# Antibody recognition of a loop-rich phosphatase surface

The surface that this antibody Fv covers on a Bacteroidota protein-tyrosine-phosphatase is built mostly from loops, with a small contribution from helices. It offers a mixture of backbone groups, nonpolar side chains and charges of both signs.

Target sequence: MKESKIRLLFVCTINRMRSATAHTIFEEDNRFDVKSAGTSAHANNVLNDEMLKWADTIVVMEKSHRNFIQKNYREIYNSKKIICLYIKDEYDYMQPELIAILKERMDDILMKGLLS

Starting Fv: VH: QVQLQQSDAELVKPGASVKISCKASGYTFTTNNLHWVKQKPEQGLEWIGYINLNSGYSKYNEKFKGKATLTADKSSSTAYMQLNSLTSEDSAVYFCKMTDGDYWGQGTTLTVSS VL: DIVMTQSQKFMSTSLGNRVSVTCKASQNVGKYVAWFQQKPGQSPKTLIYSASKRESGVPDRFTGSGSGTDFTLTINNVQSEDLAEYFCQQYAFLTVTFGGGTKLEIK

The predicted pose of the binder on its target:
Amino acid sequence: MKESKIRLLFVCTINRMRSATAHTIFEEDNRFDVKSAGTSAHANNVLNDEMLKWADTIVVMEKSHRNFIQKNYREIYNSKKIICLYIKDEYDYMQPELIAILKERMDDILMKGLLS
Amino acid sequence: QVQLQQSDAELVKPGASVKISCKASGYTFTTNNLHWVKQKPEQGLEWIGYINLNSGYSKYNEKFKGKATLTADKSSSTAYMQLNSLTSEDSAVYFCKMTDGDYWGQGTTLTVSS
Amino acid sequence: DIVMTQSQKFMSTSLGNRVSVTCKASQNVGKYVAWFQQKPGQSPKTLIYSASKRESGVPDRFTGSGSGTDFTLTINNVQSEDLAEYFCQQYAFLTVTFGGGTKLEIK
Repeated sequence: MKESKIRLLFVCTINRMRSATAHTIFEEDNRFDVKSAGTSAHANNVLNDEMLKWADTIVVMEKSHRNFIQKNYREIYNSKKIICLYIKDEYDYMQPELIAILKERMDDILMKGLLS
Repeated sequence: QVQLQQSDAELVKPGASVKISCKASGYTFTTNNLHWVKQKPEQGLEWIGYINLNSGYSKYNEKFKGKATLTADKSSSTAYMQLNSLTSEDSAVYFCKMTDGDYWGQGTTLTVSS
Repeated sequence: DIVMTQSQKFMSTSLGNRVSVTCKASQNVGKYVAWFQQKPGQSPKTLIYSASKRESGVPDRFTGSGSGTDFTLTINNVQSEDLAEYFCQQYAFLTVTFGGGTKLEIK
């Protein structure tokens, strides 16, 4: 692999369903280095400033996750690309419908050149 | 099966410091976030913060910043909570708990008395 | 801070009855609520997480419900071993907060 990968950070609340599924399916893609986290103190990986600074693009699942970053990490919010996929917390880990929505919305973002 | 074993009860004087331990055993080490909770009679449960046993990253309830310091020894899978500048308000039972499941330590009673 | 309010501090019931313990959040916490049982002299036990999911080993007579701001723990067919204090907890954000507790007495 000659080119540096885009560093993606997927964020949801608990980091068990949506952001964990996104992590699993996109870490196999050679274009990306992937991390995932949650905004809750109970998340598998609890979101912190080191993860946010590491990311080239932060991909959140709901507006509330973007608002959380704005409230708690103002400098990151003002300087980093944050994209919301608008995927509700109603899917299980690796559920086929969740995988499909994640792929569709990420493909649309890539076609628009929004990941850089 | 996960087990959390806390250090013994402490009787200390105001102004002192104490360090409470919580040893984790019997789990797969895939998730290593461990929480600390304070319980006073009649005041219920208060969340102090958490620490990741692998990385040592911690997060505190604002109320306990400066009062509590969370540390971990990865090689022994042991978390520590140090409480500084003790007052009678610090007298409580302190529990450790893994984020997931029903894994609570047995509690450590701290009595701060002159 | 998110305040979790359990308006009933004490409840009394008889064996076999159904009781409901309520918890109100000061703002929307989604489904990110847990319930704990603490028997006298013991550590708390996790009963419910994600508002309605029972922890492993918890009898099915314990059920959780609610979303957003209003949550309920229901105990069906109350048994003598259910003598305990019950706490709700929100974990939707970086800070965790507990309700004040509800003590259940069996007569």

The structures are computer models, and every effect on binding is a prediction drawn from them rather than a measurement. The prefixes H: and L: mark the antibody's heavy and light chains, and unprefixed residues belong to the target. Numbering runs sequentially along each chain.

Each mutant is compared with its parent, the best design so far. The first parent is the starting Fv, which has no reliably modelled position on the target.

## 1. H:N33L

H:N33L comes out behind in the prediction and is dropped. The mutation replaces a polar amide in CDR-H1 with a hydrocarbon of similar size. Neither design docks convincingly, so contacts cannot explain the difference.

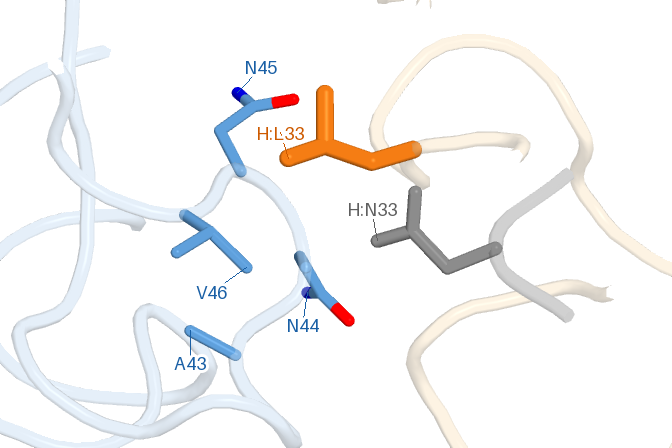
H:N33L, with the old side chain in gray, the new one in orange, and target residues A43, N44, N45 and V46 in blue. Dashes in these pictures mark polar contacts in a single prediction; the description keeps to bonds found in a majority of the models.

## 2. L:Y91T

Predicted affinity falls with L:Y91T. This CDR-L3 position keeps a hydroxyl but loses its aromatic ring, and the antibody's placement remains uncertain.

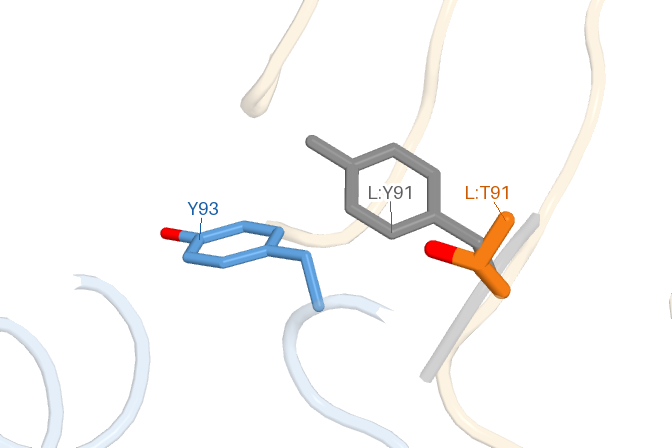
L:Y91T and target residue Y93, with the parent laid onto the mutant's pose.

## 3. L:Y91S

L:Y91S also scores below the parent, again without a settled binding mode. Taken together, serine and threonine suggest that a small alcohol cannot stand in for the broad tyrosine ring.

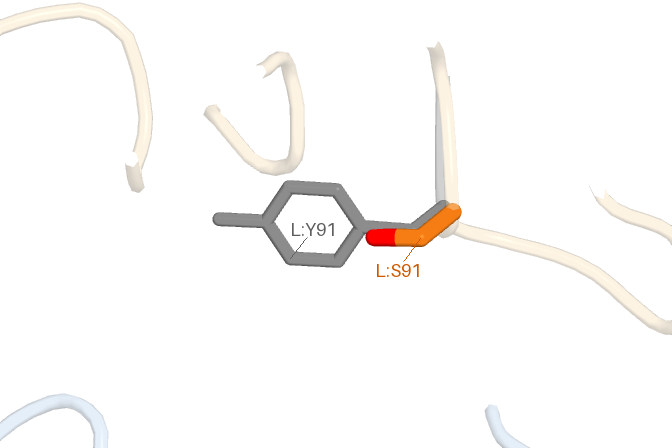
L:Y91S, with the parent laid onto the mutant's pose and no target residue near enough to draw.

## 4. L:L94D

L:L94D comes out far ahead in the prediction and becomes the parent. A defined complex now emerges, in which this CDR-L3 residue rests against F68 and forms a backbone-to-backbone hydrogen bond with T39. Leucine has the same backbone groups, so the bond alone does not explain the gain. Aspartate may better suit the loop conformation or a partly solvated setting.

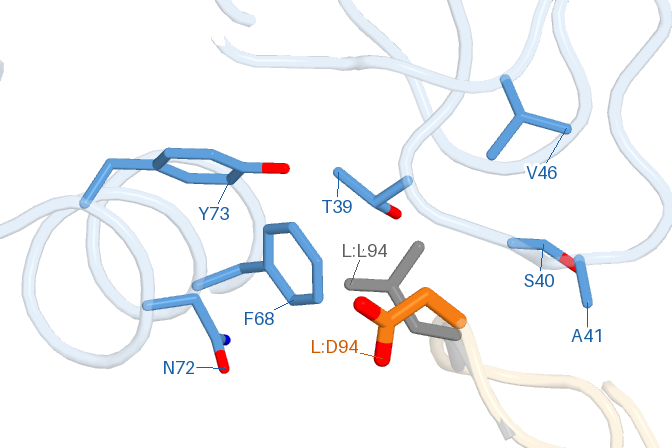
L:L94D among target residues T39, S40, A41, V46, F68, N72 and Y73.

## 5. H:N33R

The calculation strongly disfavors H:N33R. In the parent, the asparagine hydrogen-bonds to the backbone of A43, whereas the mutant has no dependable placement at all. A short amide probably fits close to this target loop in a way that a long, charged arginine cannot.

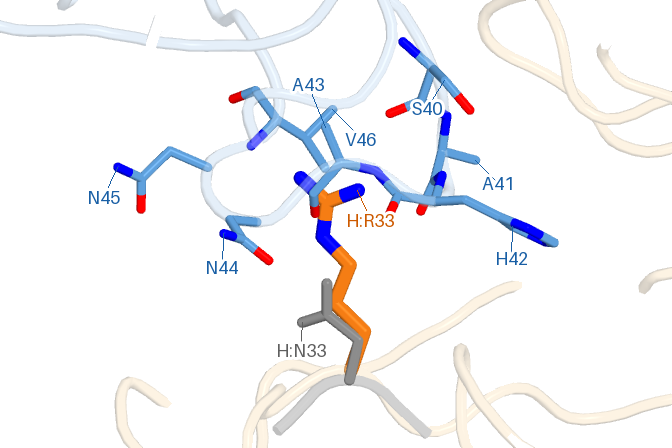
H:N33R laid onto the parent's pose, beside target residues S40 through V46.

## 6. L:F93I

Predicted affinity rises with L:F93I, which is carried forward. Like phenylalanine, isoleucine at this CDR-L3 position lies against F68 and pairs its backbone with that of A41. Elsewhere, the hydrogen bond from L:Y32 to R18 disappears. These contacts do not account for the improvement, although the smaller side chain may fit more easily beside F68.

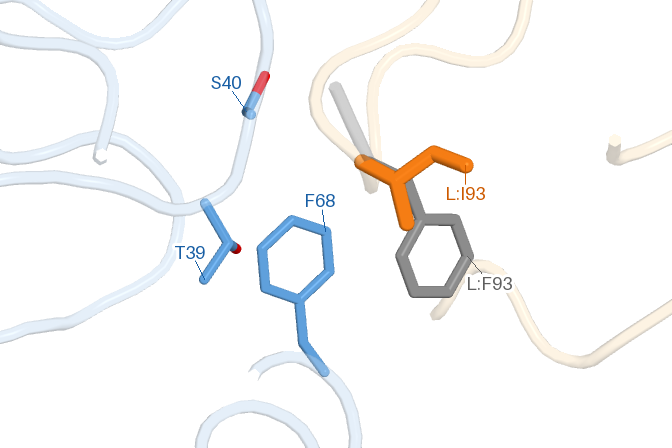
L:F93I with target residues T39, S40 and F68.

## 7. H:D100T

H:D100T scores about level with the parent and is not adopted. The CDR-H3 aspartate forms a salt bridge with R16, which threonine only grazes. The ion pair seems to add little, perhaps because the cost of stripping water from the charges offsets their attraction.

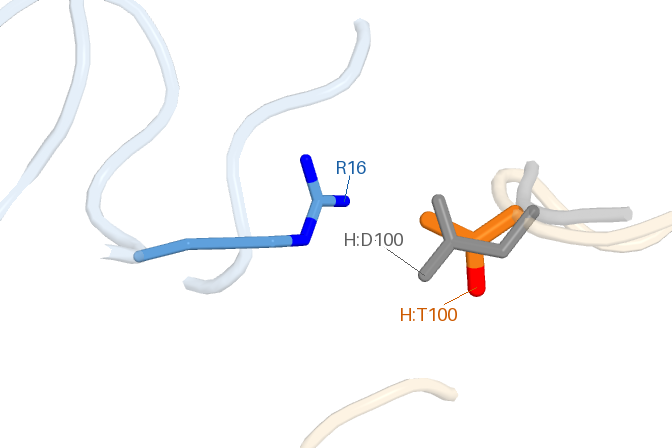
H:D100T beside target residue R16.

## 8. L:T95V

The prediction is essentially unchanged by L:T95V, and the parent stays. This CDR-L3 threonine only brushes A41, and the similarly shaped valine makes no lasting contact. L:Y32 regains its hydrogen bond to R18 without evident benefit.

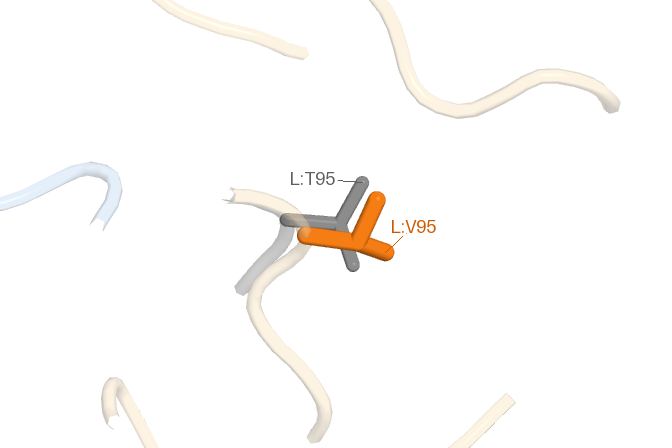
L:T95V, with no target residue close enough to show.

## 9. L:Y32K

L:Y32K scores far below the parent. The CDR-L1 tyrosine lies against T13 and I14 and hydrogen-bonds to D89. Lysine still contacts T13 and I14 and forms a salt bridge with D89, but neighboring L:K31 loses its own bridge to that residue. The mutation therefore appears to relocate an existing ion pair, while giving up a rigid ring and placing like charges side by side.

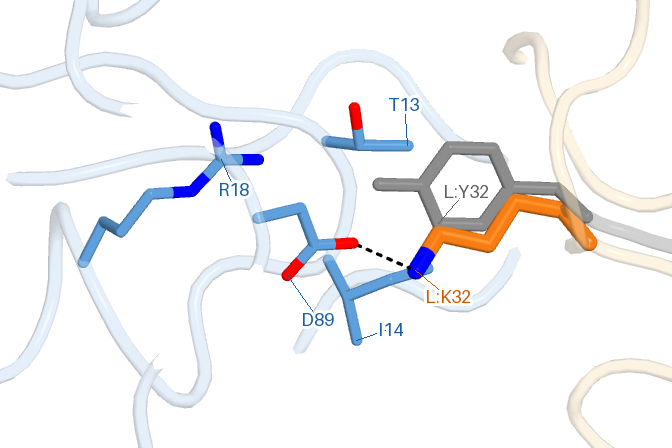
L:Y32K with target residues T13, I14, R18 and D89.

## 10. H:T31R/H:Y50L

H:T31R/H:Y50L is favored by the calculation, and both mutations pass into the parent. In CDR-H1, threonine skims R16 and N44, and arginine only N44. In CDR-H2, tyrosine contacts V46, whereas leucine meets both A41 and V46, and H:Y57 now settles against V46 too. Better nonpolar packing is a plausible cause, but neither mutation is tested alone.

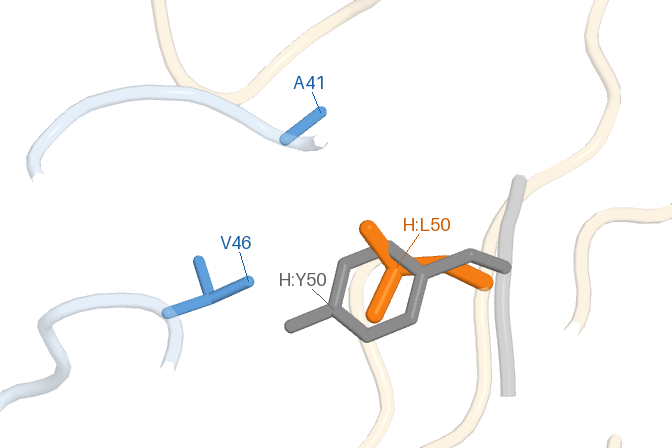
H:Y50L with target residues A41 and V46.

## 11. L:D94V

Predicted affinity falls sharply with L:D94V. Valine retains the T39 backbone bond and the F68 contact, but L:I93 loses its backbone bond to A41 and H:Y57 leaves V46. New packing of H:W47 against A41 and a hydrogen bond from H:K59 to Y73 evidently do not compensate. The side chain at L:94 may thus influence how its neighbors sit on the target.

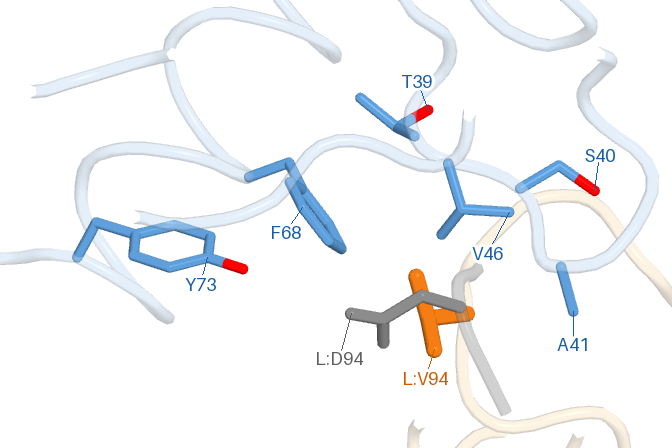
L:D94V among target residues T39, S40, A41, V46, F68 and Y73.

## 12. H:L50E

H:L50E comes out behind in the prediction. Glutamate keeps leucine's contact with A41 but loses the one with V46. A carboxylate is probably a poor partner for these nonpolar side chains, which cannot replace its bound water.

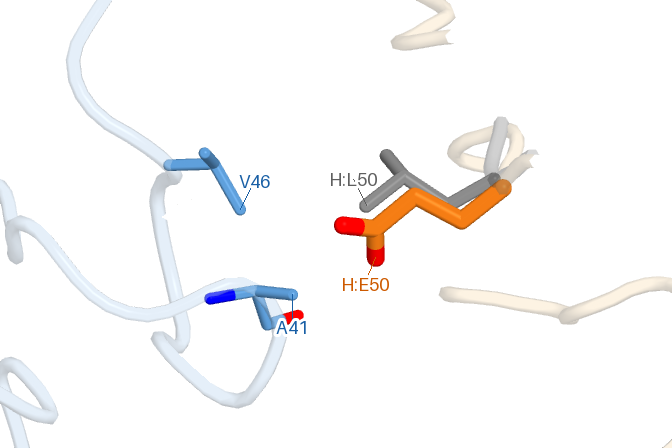
H:L50E beside target residues A41 and V46.

## 13. L:V96Y

L:V96Y is heavily disfavored by the calculation. This CDR-L3 valine makes only glancing contact with A41 and H42, yet with tyrosine the complex is no longer well defined. A light contact need not mean spare room, and the ring may crowd either the target loop or the antibody itself.

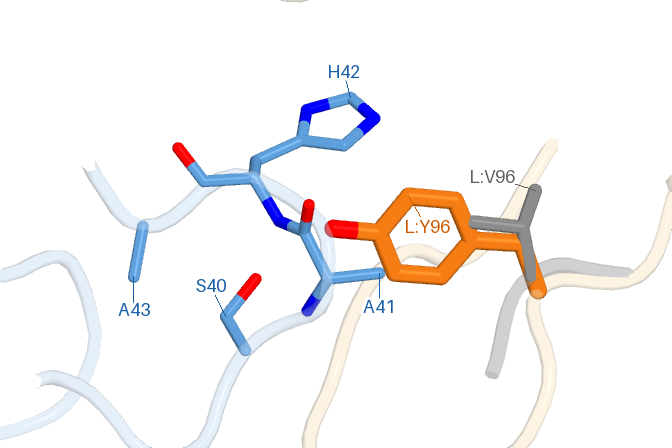
L:V96Y laid onto the parent's pose, with target residues S40, A41, H42 and A43.

## 14. L:D94G

The L:D94G mutant scores below the parent. Glycine preserves the backbone bond to T39 but gives up F68. As with valine, the bond between L:I93 and A41 is lost, while H:W47 gains contact with A41. L:Y32 also bonds to R18 again. The pattern fits a role for aspartate in holding CDR-L3 in register.

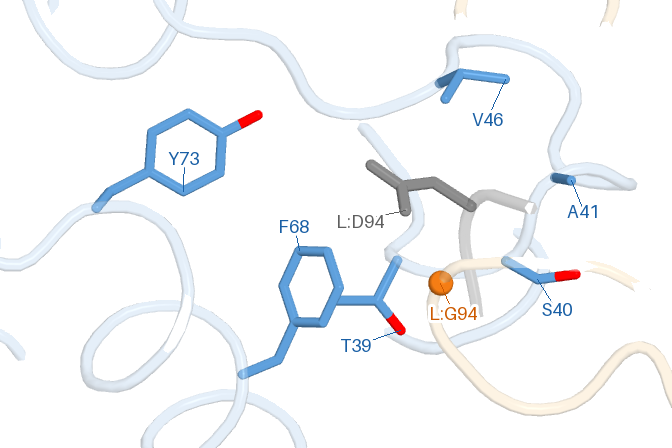
L:D94G with target residues T39, S40, A41, V46, F68 and Y73.

## 15. H:L50F

Predicted affinity holds roughly steady with H:L50F, so leucine stays. Phenylalanine covers the same A41 and V46, and H:N33 gains a hydrogen bond to the A41 backbone. Set beside glutamate, this suggests that nonpolar character matters more here than exact shape.

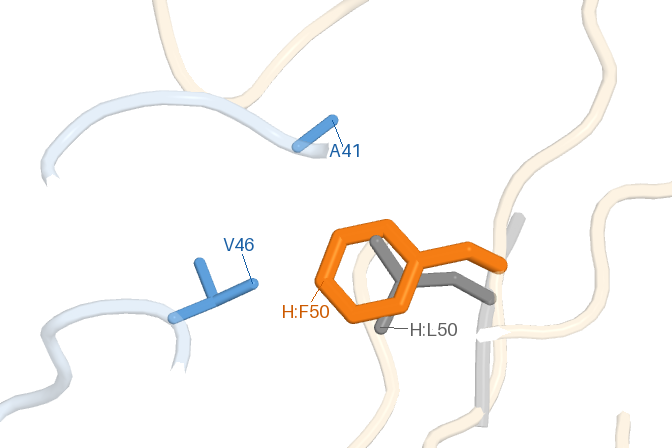
H:L50F with target residues A41 and V46.

## 16. H:H35L/L:D94N

The calculation disfavors H:H35L/L:D94N. In CDR-H1, histidine sits against A41, whereas leucine only brushes H42. Asparagine at L:94 keeps the T39 bond and the F68 contact. H:L50 parts from V46, although hydrogen bonds appear from H:N33 to the A41 backbone and from L:Q89 to H42. Lost packing, lost charge or both could be responsible.

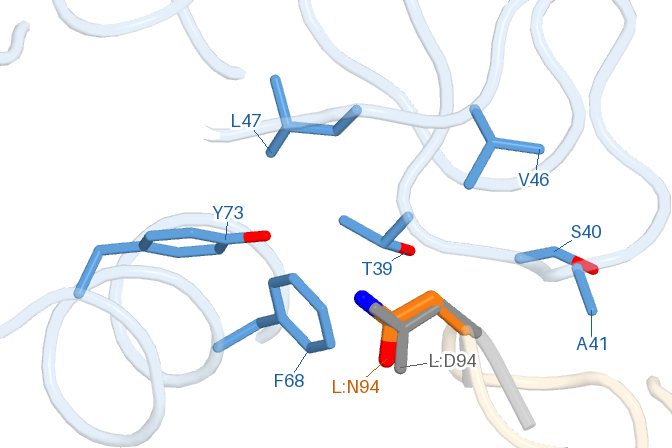
L:D94N among target residues T39, S40, A41, V46, L47, F68 and Y73.

## 17. L:Y32H/L:Y91W

L:Y32H/L:Y91W scores below the parent. Tryptophan reproduces the contacts of L:Y91, lying against I14 and H42 and bonding through its backbone to S40. Histidine at L:32 keeps T13 but loses I14 and the hydrogen bond to D89, and the L:K31 salt bridge to D89 also breaks. The losses cluster around L:32, though a cost from the larger tryptophan cannot be excluded.

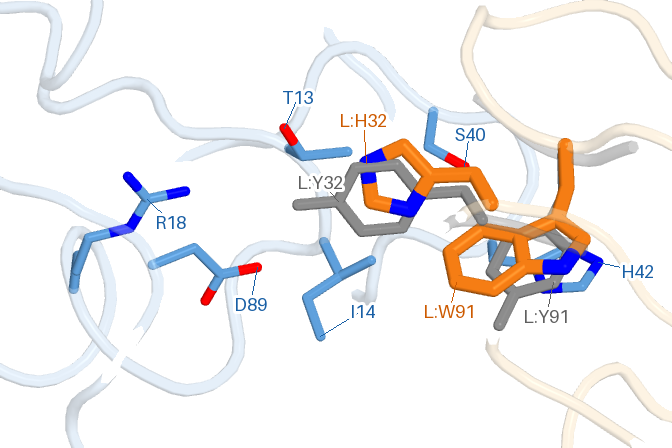
L:Y32H/L:Y91W with target residues T13, I14, R18, S40, H42 and D89.

## 18. H:D100K/L:D94V

H:D100K/L:D94V comes out far behind in the prediction. The parent's aspartates engage R16 from CDR-H3, and T39 and F68 from CDR-L3, but the mutant cannot be placed with confidence. Lysine may repel R16. However, L:D94V is already very costly alone, so the share due to lysine is unknown.

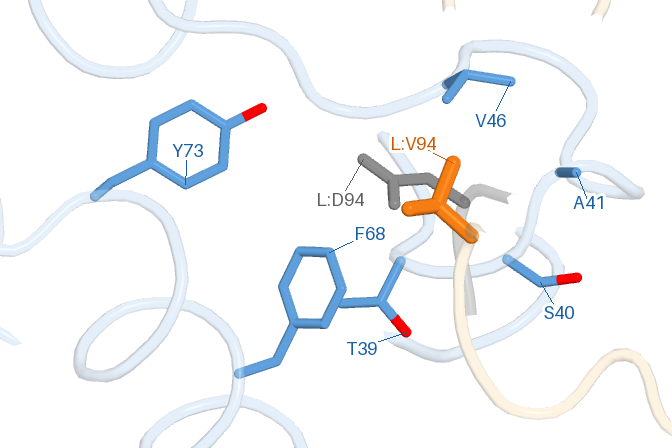
L:D94V beside target residues T39, S40, A41, V46, F68 and Y73.

## What the target asks of a binder

The best design is mutant 10, which carries H:T31R/H:Y50L/L:F93I/L:L94D. It scores far above the starting Fv and has a confidently modelled interface.

Final Fv: VH: QVQLQQSDAELVKPGASVKISCKASGYTFTRNNLHWVKQKPEQGLEWIGLINLNSGYSKYNEKFKGKATLTADKSSSTAYMQLNSLTSEDSAVYFCKMTDGDYWGQGTTLTVSS VL: DIVMTQSQKFMSTSLGNRVSVTCKASQNVGKYVAWFQQKPGQSPKTLIYSASKRESGVPDRFTGSGSGTDFTLTINNVQSEDLAEYFCQQYAIDTVTFGGGTKLEIK

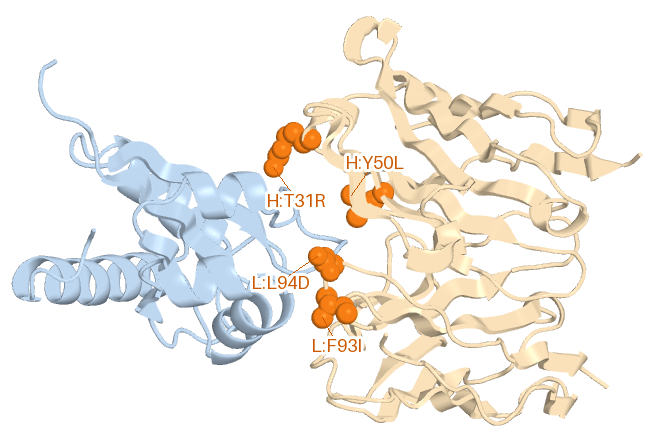
The final complex, with the target in pale blue, the antibody in pale orange and the side chains that differ from the start as orange spheres.

The predictions favor a CDR-L3 whose backbone hydrogen-bonds along the target loop, joining L:D94 to T39, L:Y91 to S40 and L:I93 to A41. Aspartate at L:94 is the clearest preference, with leucine and valine far behind and glycine also behind. Isoleucine is preferred to phenylalanine at L:93, beside F68. At L:91, which covers I14 and H42, tyrosine is favored over small alcohols, though that comparison comes from poorly defined complexes.

Around this loop, the calculation favors tyrosine at L:32, spanning T13, I14 and D89 while L:K31 supplies the salt bridge. H:50 suits a nonpolar leucine or phenylalanine over A41 and V46, flanked by H:H35 and H:Y57. At H:33, asparagine bonded to the A43 backbone is preferred. CDR-H3 adds H:T99 against H42 and H:D100 against R16, although that salt bridge appears dispensable.

The predictions argue against leucine or arginine at H:33, an acid at H:50, lysine at L:32 and a bulky ring at L:96. Overall, they favor preserving backbone pairing and close nonpolar fit over adding isolated hydrogen bonds or ion pairs.